# Changing a minibinder against PqqD

The target is coenzyme PQQ synthesis protein D (PqqD) from Eubacteriales.

Target sequence: MMKIRSGYMLRKVIDTYVIMGIGSDNYVPNRIMSLNETGAYLWRLLEKGSDKQALIDNLISEYEVDLTTAEKDVDVFLDQLRDKDLIEE

Starting binder: SKKKFSELVREDYEYLASRKDAAGLESFAKFMRKLVKNVKKKLKEKEAAGEVTPEEVKEAEDFFKAMDELEAKRKAAAAQ

The predicted pose of the binder on its target:
């Protein structure tokens, strides 16, 4: 079960999606990044907790993408978040 | 309750500045300048389409104002 590390949230400002830190005492800066609409959708799923297969299945259901594309998009998304240490497993 | 985007931006800047993390602050400023440009472009498009609320405009304007103030503060510090 993967979940977004506590202390981070998605903000939308004029159709632009940005990950921002919240809280003060244990905040680690420079995890700020932007996401596209698909990434924002996957992020919201991870806020509730998910595994990789569920992310893929939901992406296929929500968008008209084939399995190969969905698997690649989810892998890229997870790699980006892991590079910034934003996922708890 | 939920903090405004502009408040989160100020907090991150102040944290980086307080640590004397010049590289982190430069990276943050570069990301934010690019974000301001993108948000301004999208705001202009939404205003032209009549698809923006007063609340959305205020949130974007508060973000722009915060960035103007932080950049001025950063410039003033560098001049010393």

All structures, and every verdict on how a change affects binding, are computed rather than measured.

## R to V at position 19, K to F at 42, K to H at 46

What follows from replacing three positive residues in binder helices 1 and 2?

Result: Predicted binding is far weaker, and the start remains the current lead. Binder H46 probably cannot keep K46's salt bridge to target D15, but no reliable pose confirms this.

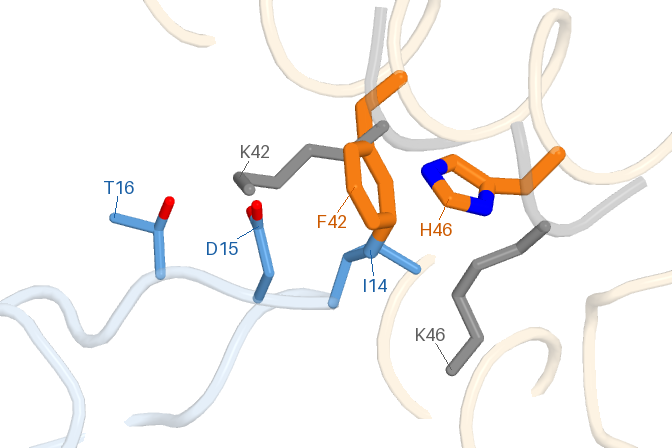
Changes to F42 and H46 (old side chains gray, new orange) beside target I14, D15 and T16 (blue). Dashes in these pictures mark polar contacts in a single prediction; the discussion ignores those that don't recur across predictions.

## F to W at position 31, A to V at 60

How do larger side chains fare in helices 2 and 3?

Result: The modelled interface deteriorates sharply, leaving the binder's placement uncertain. Binder F31 normally meets target V18, I32 and M33, and binder A60 meets target I14; either site may lack room.

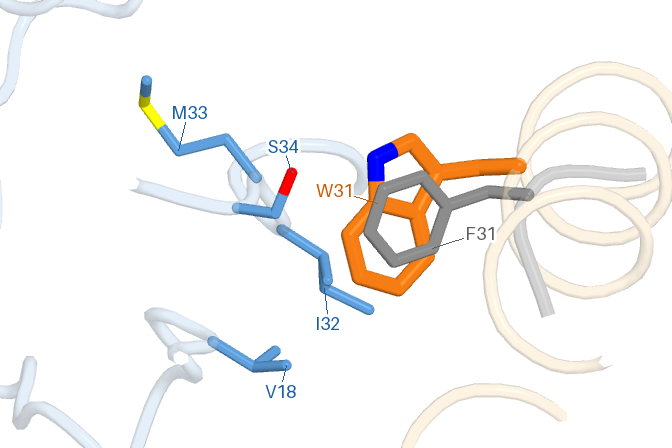
The change to W31, with target V18, I32, M33 and S34.

## R to W at position 19, V to Y at 39

What do aromatic rings do here in helices 1 and 2?

Result: They are computed to be highly unfavorable, with no dependable pose. Binder R19 has no lasting contact, whereas V39 rests against target V13 and I14, where tyrosine may be too bulky.

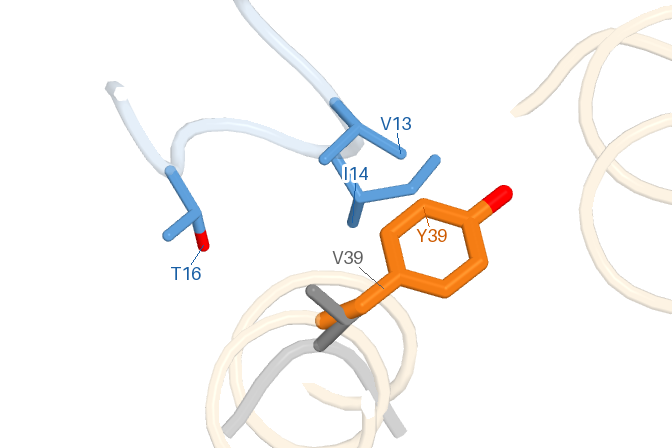
The change to Y39, overlaid on the earlier pose, with target V13, I14 and T16.

## F to L at position 28, V to Q at 39

How does this helix 2 mutant compare?

Result: It is expected to reduce affinity greatly and cannot be placed reliably. Binder F28 only grazes target I32, so polar glutamine beside hydrophobic target V13 and I14 seems the likelier cause.

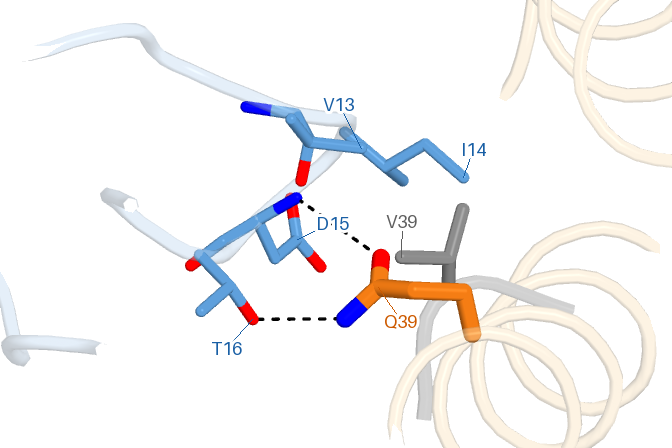
The change to Q39, with target V13, I14, D15 and T16.

## K to G at position 3, D to E at 12

What if a loop side chain goes and a helix 1 acid lengthens?

Result: Predicted binding is about the same, so neither change is kept. Binder G3 retains the backbone hydrogen bond to target R11, which needs no side chain. Position 12 trades its contact and hydrogen bond with target Y27 for contact with M20.

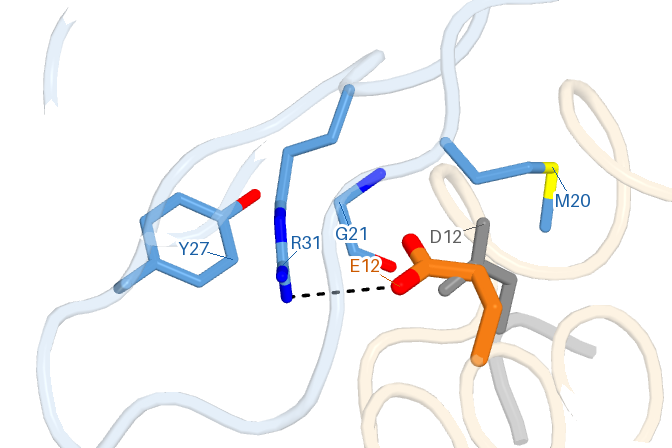
The change to E12, with target M20, G21, Y27 and R31.

## K to Y at position 2, F to L at 5

How do these changes near the binder's N-terminus fare?

Result: Predicted binding is much weaker, and the pose is unresolved. Tyrosine removes a like charge near target R11, but leucine may not replace binder F5's broad contact with target R11, V13, V18 and M20.

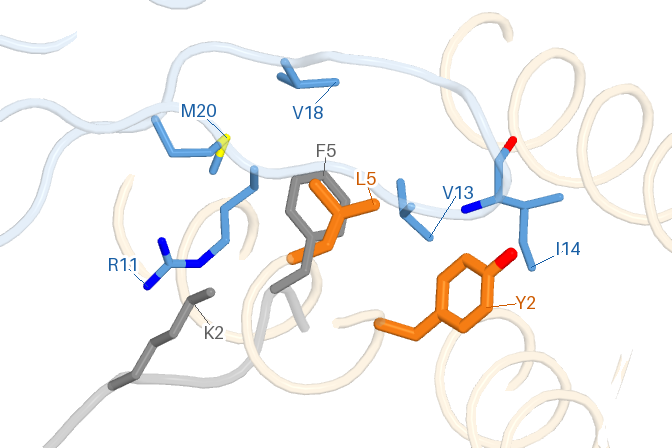
Changes to L5 and Y2, overlaid on the earlier pose, with target R11, V13, I14, V18 and M20.

## R to Y at position 74

What does tyrosine do late in helix 3?

Result: The modelled interface deteriorates greatly. Neither residue touches the target steadily, so direct contacts do not explain this. Elsewhere, binder K2 and M32 leave target R11 and M20 respectively, while binder F63 reaches target V13.

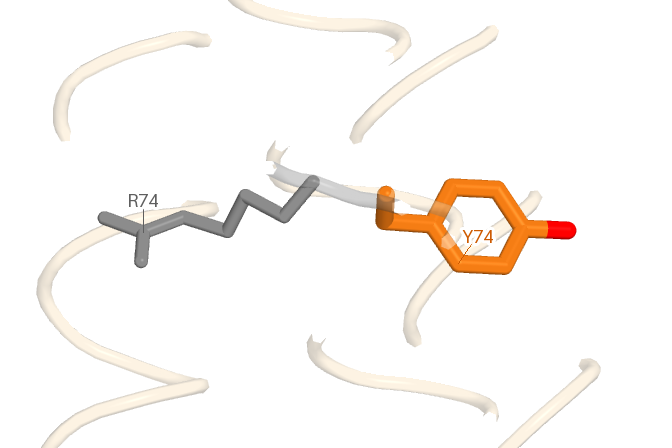
The change to Y74, with the old binder overlaid on the new pose and no target residue nearby.

## K to G at position 20, N to R at 38

What about a loop glycine and a helix 2 arginine?

Result: The pair is expected to enhance affinity, and this mutant becomes the current lead. Binder R38 just brushes target T16 and G20 makes no lasting contact, leaving the gain largely unexplained.

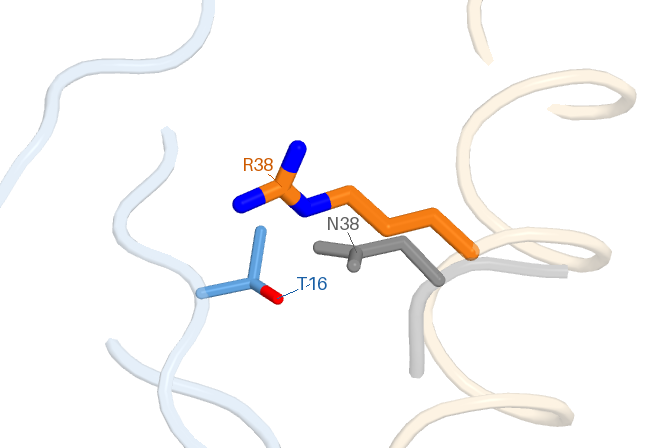
The change to R38, with target T16.

## R to E at position 38, L to H at 43, E to A at 59

How does altering polarity in helices 2 and 3 play out?

Result: It is computed to be very unfavorable, yielding no trustworthy pose. Histidine may spoil binder L43's hydrophobic contact with target I14, though either charge change could contribute.

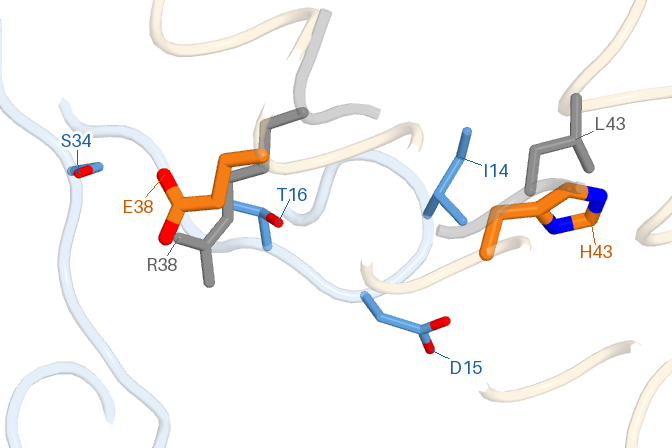
Changes to E38 and H43, with target I14, D15, T16 and S34.

## L to M at position 8, F to A at 31, A to S at 60

What happens with one change in each helix?

Result: Predicted binding is far weaker, with no settled placement. Alanine probably cannot cover target V18, I32 and M33 as binder F31 does. Packing by binder L8 (target R11, M20) and binder A60 (target I14) may also suffer.

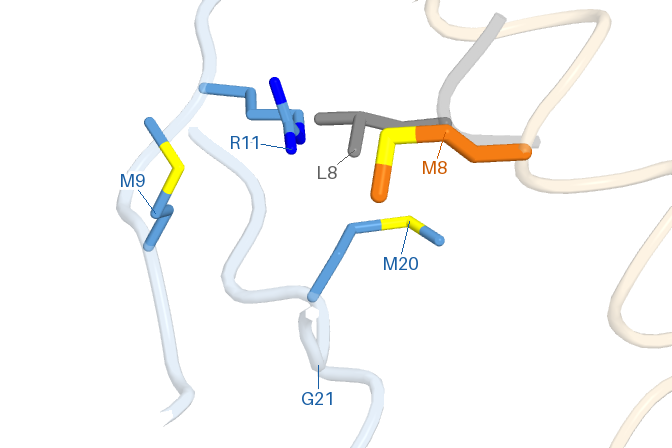
The change to M8, with target M9, R11, M20 and G21.

## F to L at position 28, F to P at 31, L to R at 43

How does helix 2 respond to this trio?

Result: The modelled interface deteriorates severely, and the binder shifts. Binder P31 keeps only target I32, and proline may distort the helix. Binder R43 swaps contact with target I14 for a salt bridge to D15, which does not rescue the mutant.

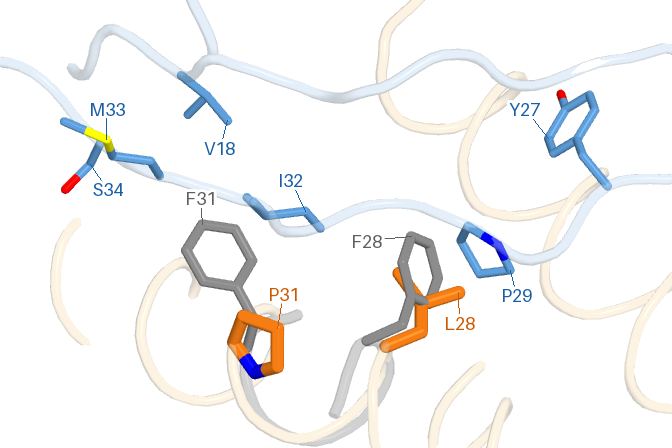
Changes to P31 and L28, with target V18, Y27, P29, I32, M33 and S34.

## F to I at position 31, L to E at 35

What comes of changing neighboring turns of helix 2?

Result: The changes are expected to reduce affinity sharply, and no convincing pose emerges. Both original residues touch target V18, a hydrophobic spot that a smaller side chain and an acid probably suit poorly.

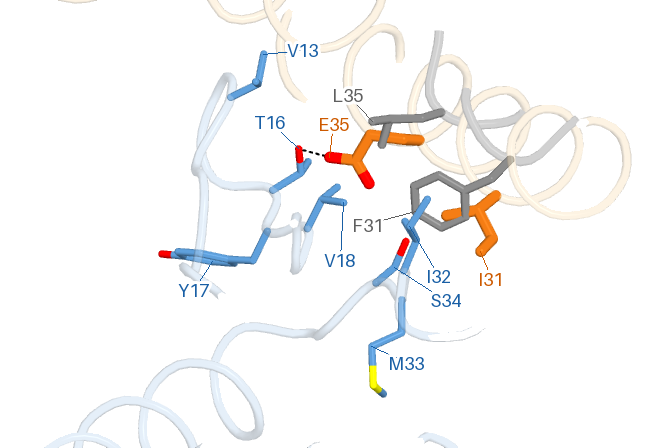
Changes to I31 and E35, with target V13, T16, Y17, V18, I32, M33 and S34.

## D to Y at position 12

What if a ring replaces this helix 1 acid?

Result: Predicted binding is stronger, making this the current lead. Binder Y12 lies against target M20, Y27 and I32, and hydrogen-bonds to the V28 backbone instead of Y27. The wider packing plausibly outweighs binder L16's lost contact with target Y27.

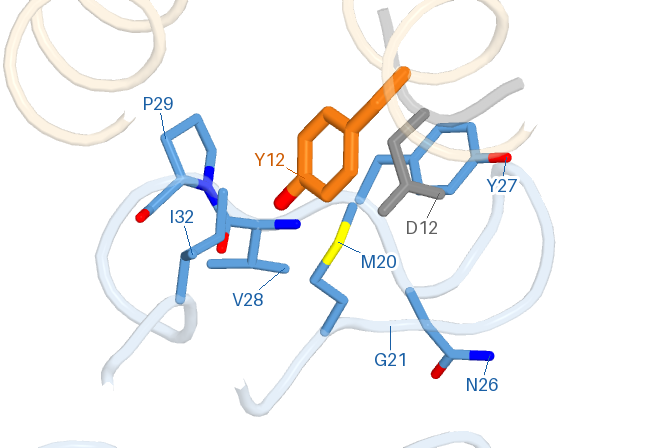
The change to Y12, with target M20, G21, N26, Y27, V28, P29 and I32.

## K to P at position 4, Y to F at 12, R to Q at 19

How do a loop proline and two helix 1 changes fare?

Result: They are computed to be favorable, and all join the current lead. Binder F12 loses the hydrogen bond but adds packing against target V28 and P29, suggesting the hydroxyl is dispensable. Binder P4 skims target R11 and Q19 has no stable contact; the individual contributions are unknown.

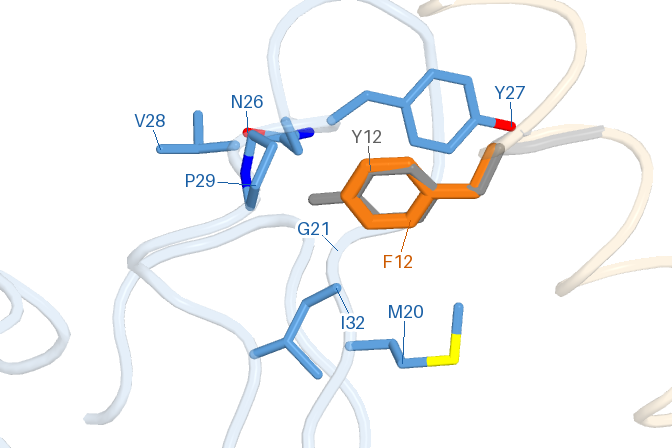
The change to F12, with target M20, G21, N26, Y27, V28, P29 and I32.

## K to R at position 42

Does the kind of positive side chain matter here in helix 2?

Result: Predicted binding is essentially unchanged, and the current lead stays. Binder K42 grazes target I14 and T16, while arginine forms a salt bridge with target D15, perhaps too exposed to add much.

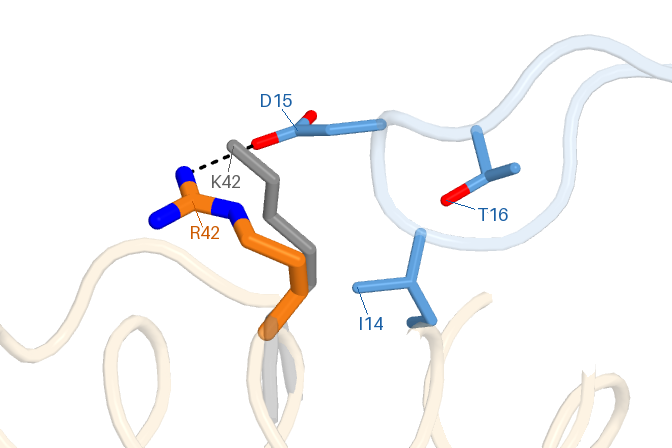
The change to R42, with target I14, D15 and T16.

## K to M at position 2, L to A at 43, E to R at 59

What follows from these changes in the opening loop and helices 2 and 3?

Result: Predicted binding is weaker, so none is kept. Binder M2 adds contact with target M9, and binder A43 still touches target I14. However, position 59 loses its salt bridge to target R11 and binder E56 nears like-charged target D15, possibly outweighing the added contact.

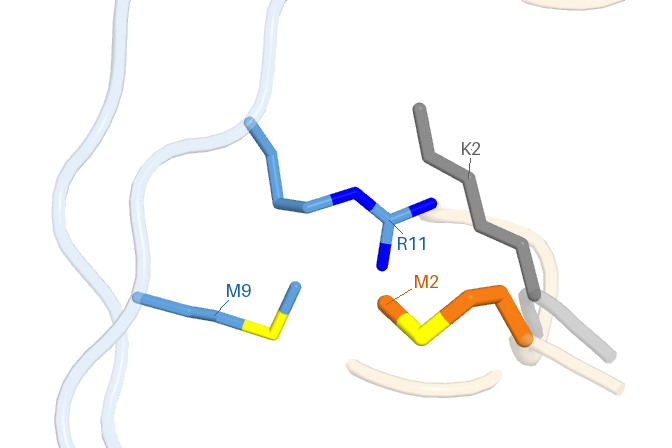
The change to M2, with target M9 and R11.

## The best design and what PqqD favors

The best design carries P4, F12, Q19, G20 and R38, and its predicted binding is far stronger than the start's.

Final sequence: SKKPFSELVREFYEYLASQGDAAGLESFAKFMRKLVKRVKKKLKEKEAAGEVTPEEVKEAEDFFKAMDELEAKRKAAAAQ

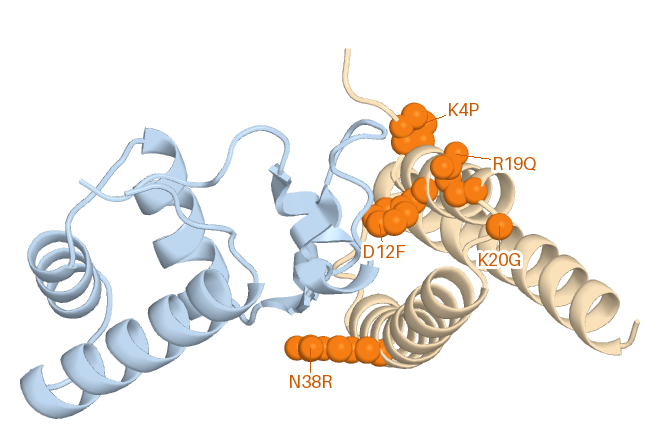
The final complex, with the target pale blue, the binder pale orange and changed side chains as orange spheres.

The predictions favor a largely hydrophobic binder face. The clearest evidence is for an aromatic ring at binder position 12, against target M20, Y27 and I32. Mutants with several changes suggest keeping binder F5 (target R11, V13, M20) and binder F31 (target V18, I32, M33), along with the binder's aliphatic L35, V39, L43 and small A60 around target V13, I14 and V18.

Charge pairing appears useful between binder K46 and target D15, and between binder E59 and target R11, although another bridge to D15 brings no predicted gain. The predictions argue against resizing F5 or F31, putting proline in helix 2, or placing polar or bulky residues at those aliphatic positions, though none of these changes is tested alone.